A protein surface that mixes greasy helical side chains with charged and polar ones poses a double problem: a binder has to cover the hydrocarbon while leaving each polar group with water or a suitable partner. The site considered here, on 4-oxalocrotonate tautomerase from Enterobacterales, was such a surface, and the binder was a nanobody. All structures and effects on binding were computational predictions, not measurements.

The target sequence was: MPGVTLTLSGSKNERLTKECVLLATQITCDILKKNSFETMVIVKYIDREDWFIDGKNLVEWGKNSFRLEVTVVDETCSKDQKAAYQKAIYTAMDQVIENLHPQSNVHVIDCKAASYGYTGITQEYRYQHKDEFY

The starting nanobody was: EVQLVESGGGVVQPGGSLRLSCAASGFAVSASILYWYRQAAGIERELIAGILEDGSTAYVDSVKGRFTISRDNSENTMYLQMNSLRAEDTGLYYCAALVEDRRIFRYVFYWGQGTLVTVSS

Modelled complex:
């Protein structure tokens, strides 16, 4: 189950939220080879005044920014998939976020299968018992 | 090199249907994520539907159940079937593609020029 946390600068914007969620979900599924029904996206907004790069906030920069963190099961995504994900997410966000700060970033976080899960069941257990869940 | 050309827009009455086409050249639609956007006058362009390489689709709530995105890999063309059209569906419809350019190891977001859909009594 990929868990995505997408942090966007500025004030809450329903249209931007829906667009970013769709783009993030689709890119996560297409490039990291994950299922959409297992993909969770949480969106947070942080005021530009509270978001600092090089000691200056985004208002001082005249910029917007994002940070995306995705947690995936360790050993399920290759280096090449992660590199493609970096490029695709940034490209997509740059299309929908005006004046994007180039330090906007993506973190792909590998998590051991025994250390995360959903519905109270670890990903390790699901891997060992695939026939019980389909 | 890469081009997306929309067609099929027109004038239709409320409750009517239209099918939009997006002909792609310079890349394979089967190897890209494809999107439909729309833009009403005086409003920001909004994402309405997407289709993955594996054919999986997603929609925003305002069109879900009424619009169907699809593609034909042999014709290298994406479609948007629009049913039960409403006045608020009036706007300029764009196809877009997120394409990996392997020559430069980058993704590029390409846009069509748009096709106009008018829903009026």
């Amino acid at each position: 189950m990929p868990g995505v946390t997408l942090t966007l600068s500025g004030s809450k914007n329903e249209r931007l939220t829906k667009e970013c969620v769709l783009l993030a979900t689709q890119i996560t599924c297409d490039i990291l080879k994950k299922n959409s029904f297992e993909t969770m996206v949480i969106v947070k907004y942080i005021d530009r005044e509270d978001w600092f790069i090089d000691g200056k906030n985004l208002v001082e920069w005249g910029k917007n920014s994002f940070r995306l963190e995705v947690t995936v099961v360790d050993e399920t995504c290759s280096k090449d998939q992660k590199a493609a994900y970096q490029k695709a997410i940034y490209t997509a966000m740059d299309q929908v976020i005006e004046n994007l700060h180039p330090q906007s970033n993506v973190h792909v976080i590998d998590c051991k299968a025994a250390s995360y899960g959903y519905t109270g069941i670890t990903q390790e257990y699901r891997y060992q018992h695939k026939d019980e869940f389909y | 090199e890469v081009q997306l050309v929309e067609s099929g827009g027109g004038v239709v009455q409320p409750g009517g249907s239209l099918r939009l086409s997006c002909a792609a050249s310079g890349f394979a639609v089967s190897a890209s994520i494809l999107y439909w956007y729309r833009q009403a006058a005086g409003i920001e362009r909004e994402l309405i539907a997407g289709i993955l390489e594996d054919g999986s689709t997603a929609y925003v709530d305002s069109v879900k159940g009424r619009f169907t995105i699809s593609r034909d890999n042999s014709e290298n063309t994406m479609y948007l079937q629009m049913n039960s059209l409403r006045a608020e569906d009036t706007g300029l419809y764009y196809c877009a593609a997120l394409v990996e350019d392997r020559r430069i190891f980058r993704y590029v977001f390409y846009w069509g020029q748009g096709t106009l859909v008018t829903v009026s009594s």

Numbering ran sequentially along each chain, not by an antibody scheme. Each mutant was compared with the template, meaning the best design up to that point.

The first mutant changed Tyr107 to Lys in the binder's CDR3 and was predicted to be strongly affinity-reducing. The tyrosine had rested against target Ile31, Ala84, Lys87 and Ala88, with a backbone hydrogen bond to Thr91. The mutant could not be placed reliably, perhaps because a flexible cation was a poor match for a largely nonpolar patch that already held a lysine.

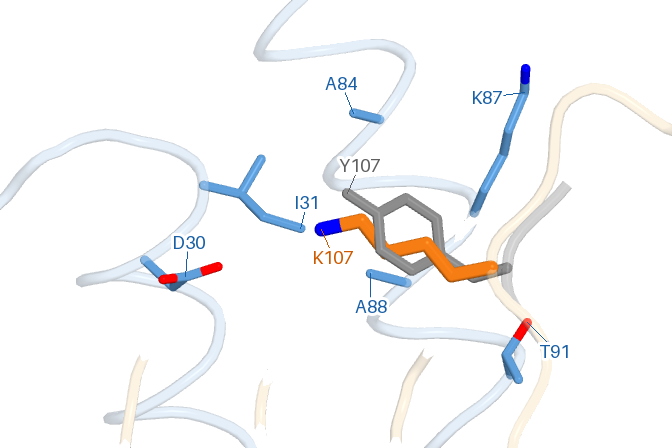
Tyr107 to Lys, laid onto the template's pose, with the old side chain gray, the new one orange and target residues including Ile31, Lys87 and Thr91 blue. The close-ups each come from a single predicted structure, whose polar contacts are dashed; the text counts only contacts that most of the models share.

Changing Glu53 to Ser in CDR2 had a favorable computed effect on binding. The glutamate had lain against target Asp30, bringing like charges together. Serine kept the backbone hydrogen bond to Asp30 and added one from its hydroxyl, so the gain probably came from trading repulsion for a polar partnership. This mutant became the template.

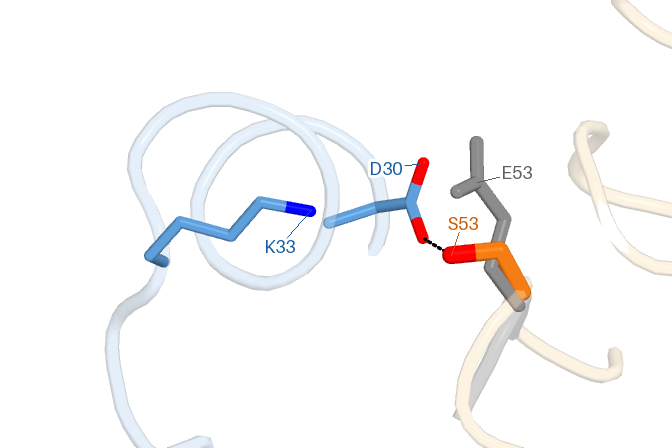
Glu53 to Ser, with target Asp30 and Lys33.

Taking the new Ser53 to His made the modelled binder less sticky toward the target. Where serine had hydrogen-bonded to target Asp30, histidine gave no dependable binding arrangement. Its ring can donate a hydrogen bond too, but may have been too bulky to do so here. Serine stayed.

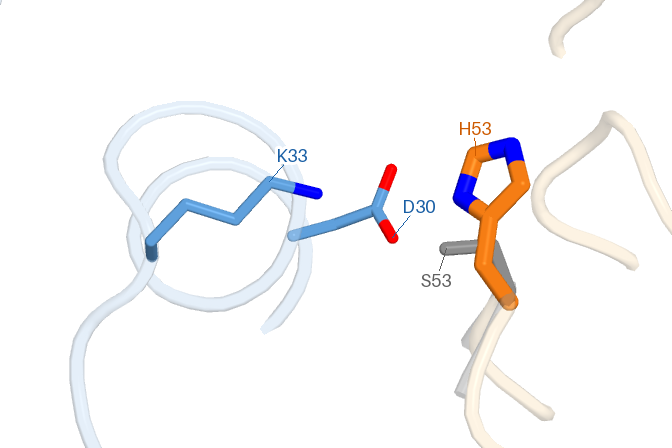
Ser53 to His, with target Asp30 and Lys33.

Under the CDR1 substitution Ile33 to Lys, predicted affinity fell sharply. The isoleucine had nestled against target Ile27 and Asp30. Lysine might in principle have paired with the aspartate, but the mutant's position on the target was uncertain, suggesting that branched hydrocarbon against Ile27 mattered more than an opposite charge.

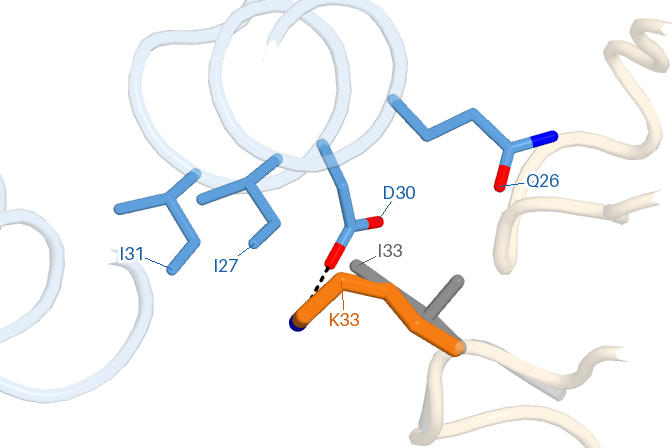
Ile33 to Lys, with target Gln26, Ile27, Asp30 and Ile31.

Phe109 to Leu, in CDR3, was expected to weaken binding greatly. The phenyl ring had covered target Ala92 and Gln95, and no trustworthy complex emerged with leucine. Since leucine is also hydrophobic, the ring's size or flat shape was probably what counted.

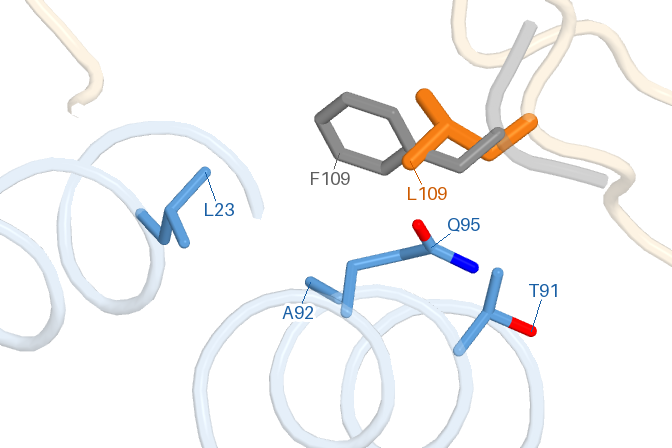
Phe109 to Leu, with target Leu23, Thr91, Ala92 and Gln95.

The verdict on Ile51 to His in CDR2, combined with Phe109 to Asn, was much poorer predicted binding. Ile51 had only grazed target Gln26, whereas Phe109 had lain on target Ala92 and Gln95. The mutant had no reliable placement. Losing the ring was a plausible cause, given the leucine result, but the two substitutions could not be separated.

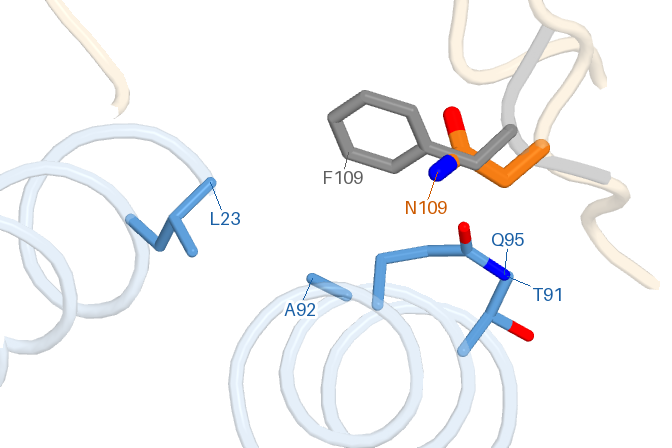
Phe109 to Asn, with target Leu23, Thr91, Ala92 and Gln95.

Ala31 to Asp in CDR1, together with Gly50 to Ser in CDR2, was computed to be an affinity-reducing change. Binder position 31 made no lasting contact before or after. Gly50 had formed a backbone hydrogen bond to target Gln26, and serine bonded to that residue through its side chain instead. These contacts did not explain the loss, and neither substitution was kept.

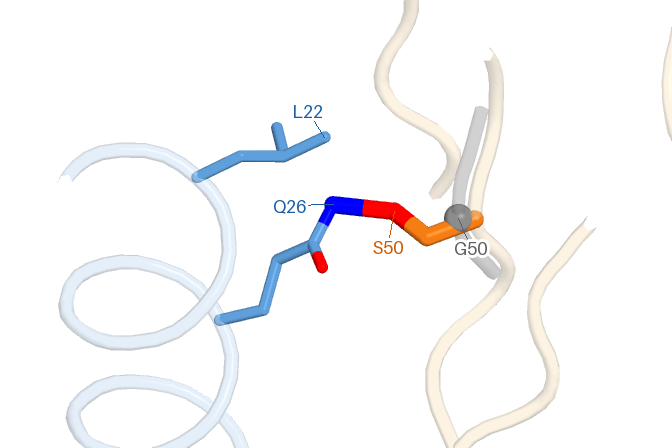
Gly50 to Ser, with target Leu22 and Gln26.

The predicted effect of Thr57 to Leu in CDR2 with Tyr107 to Met was highly unfavorable. Thr57 had no regular partner on the target, while Tyr107 had spanned target Ile31, Ala84, Lys87, Ala88 and Thr91. The mutant found no convincing fit. A flexible methionine may have been unable to replace the broad ring, although a cost from the leucine could not be excluded.

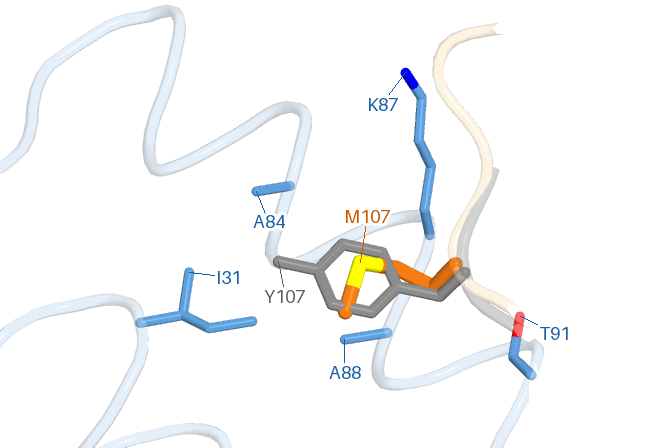
Tyr107 to Met, with target Ile31, Ala84, Lys87, Ala88 and Thr91.

Gly50 to Ser on its own left the binder far less sticky in the prediction. The template's backbone hydrogen bond to target Gln26 gave way to a complex too uncertain to interpret. Both mutants carrying this serine had lost ground, which suggested a need for glycine's small size or backbone freedom. Why the version with Asp31 suffered less was unclear.

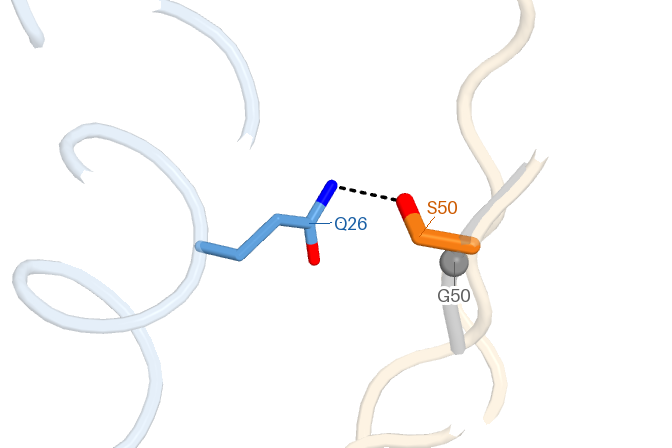
Gly50 to Ser, with target Gln26.

With Ser32 to Asn in CDR1 and Tyr107 to Lys made together, computed affinity dropped steeply. Ser32 had not engaged the target consistently, and Tyr107 had filled the patch around target Ile31 and Ala88. As with the lysine alone, no binding mode could be assigned with confidence, so the asparagine offered no evident rescue.

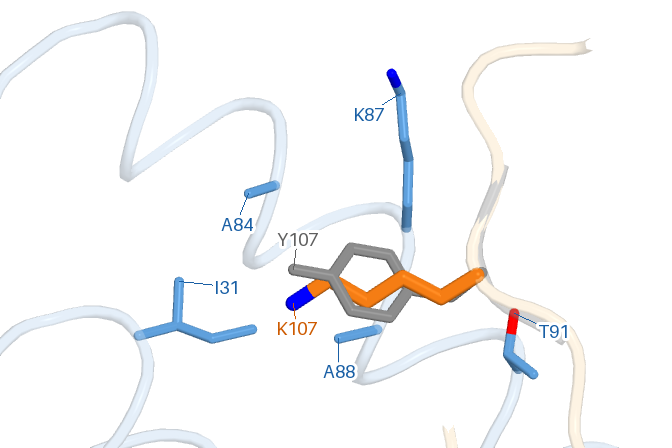
Tyr107 to Lys, laid onto the template's pose, with target Ile31, Ala84, Lys87, Ala88 and Thr91.

Ser53 to Gly was expected to weaken binding severely. It removed the hydroxyl that had bonded to target Asp30, and the complex became poorly defined. Being small and uncharged was apparently not enough at this position. The hydroxyl probably contributed directly, and glycine may also have loosened the loop.

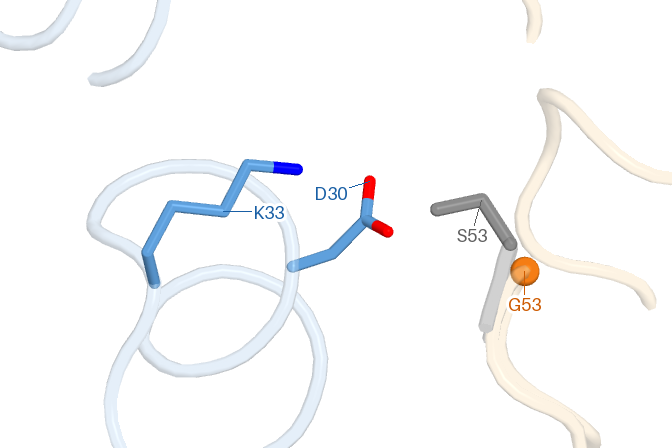
Ser53 to Gly, with target Asp30 and Lys33.

For Val108 to Ile in CDR3, the bottom line was essentially unchanged predicted binding. Both side chains merely brushed target Thr91, so the extra carbon seemed to have little to act on. The template kept its valine.

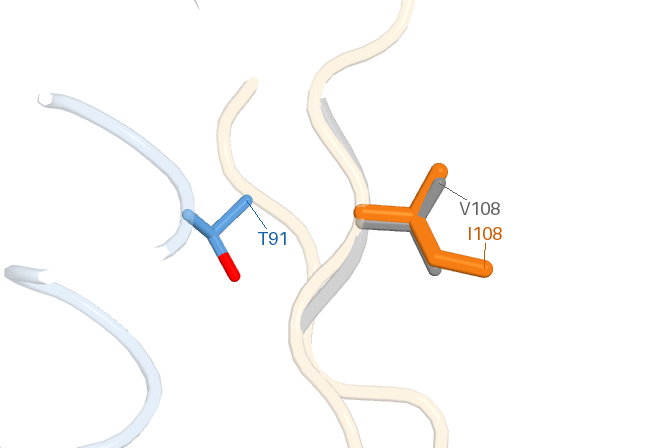
Val108 to Ile, with target Thr91.

The Ser53 to Lys mutant was predicted to be affinity-reducing. Lysine lay against target Asp30 and formed a salt bridge with it, but the backbone and hydroxyl hydrogen bonds seen with serine were gone. A long charged side chain is costly to immobilize and strip of water, and the ion pair may not have made up for those short bonds. Serine was retained.

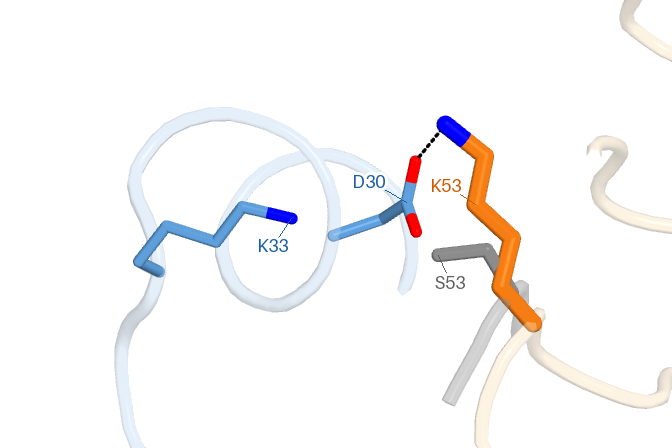
Ser53 to Lys, with target Asp30 and Lys33.

Under Arg106 to Asn in CDR3, modelled affinity went up. Arginine had made only glancing contact with target Lys87, and asparagine lightly touched both Lys87 and Thr91. Such faint contacts did not settle the cause, though removing a positive charge near the target's lysine may have helped. This mutant became the template.

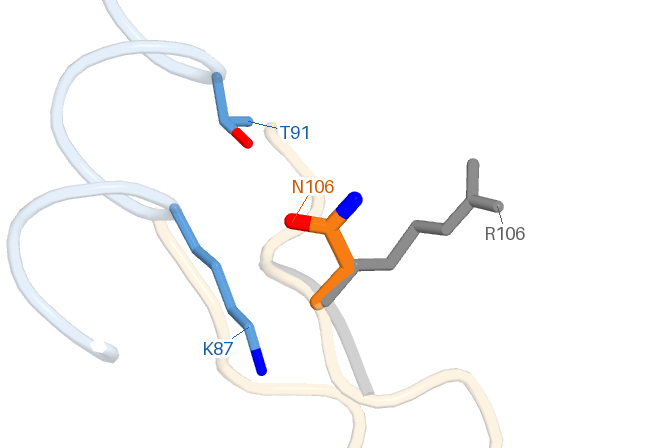
Arg106 to Asn, with target Lys87 and Thr91.

Ser53 to Thr, paired with Phe105 to Asn in CDR3, was expected to improve binding. Threonine preserved serine's hydrogen bonds to target Asp30 and also packed against it, as its extra methyl group would allow. Asparagine kept the backbone hydrogen bond that Phe105 had made to target Lys87 and added a side-chain bond to it. Either or both could have supplied the gain, and both were carried forward.

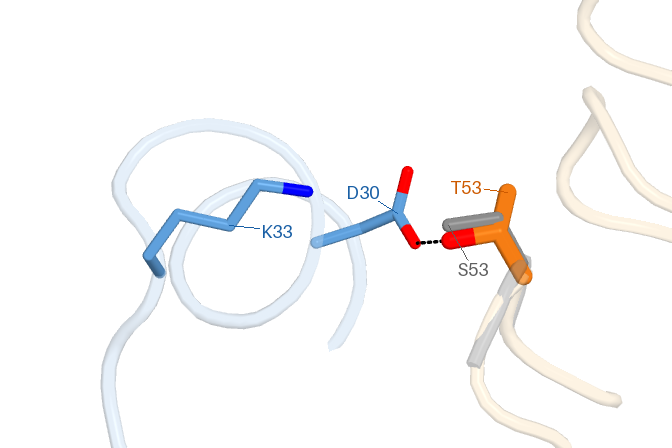
Ser53 to Thr, with target Asp30 and Lys33.

That mutant was the best design overall, with far better predicted binding than the start and a confidently modelled interface. Its net substitutions were Glu53 to Thr, Phe105 to Asn and Arg106 to Asn.

Its sequence was: EVQLVESGGGVVQPGGSLRLSCAASGFAVSASILYWYRQAAGIERELIAGILTDGSTAYVDSVKGRFTISRDNSENTMYLQMNSLRAEDTGLYYCAALVEDRRINNYVFYWGQGTLVTVSS

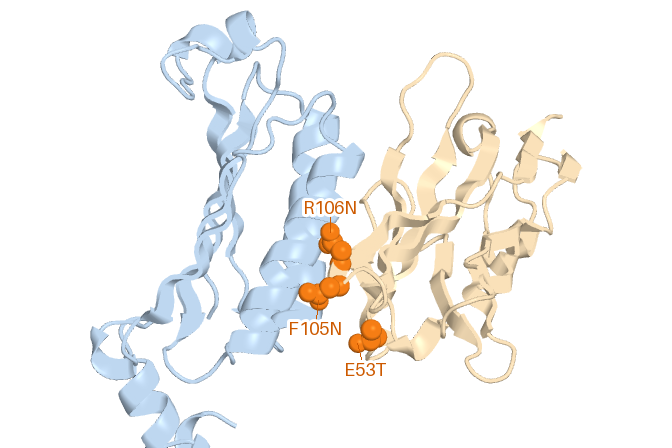
The final complex, with the target pale blue, the binder pale orange and the side chains that differ from the start shown as orange spheres.

Taken together, the predictions favored a binder with well-fitted hydrophobic anchors: Tyr107 over target Ala84, Lys87, Ala88 and Thr91, Phe109 against target Gln95, and Ile33 against target Ile27. Other binder residues supported the final model but were never varied. Leu47 and Tyr35 lay on target Leu23, Leu52 on Gln26, and Leu98 on Ile27, Ala88 and Thr91. From the framework, Glu44 formed a salt bridge with target Arg15, while Tyr37 and Trp111 hydrogen-bonded to target Glu19 and Gln95, respectively.

Around target Asp30 and Lys87, the predictions preferred short, neutral, polar side chains: serine or threonine at binder position 53, and asparagine at 106 and possibly 105. They disfavored lysine at 33 or 107, loss of the aromatic ring at 107 or 109, and serine in place of Gly50. Facing Asp30, glutamate, histidine, glycine and even a salt-bridging lysine all fell short of a small side chain bearing a hydroxyl.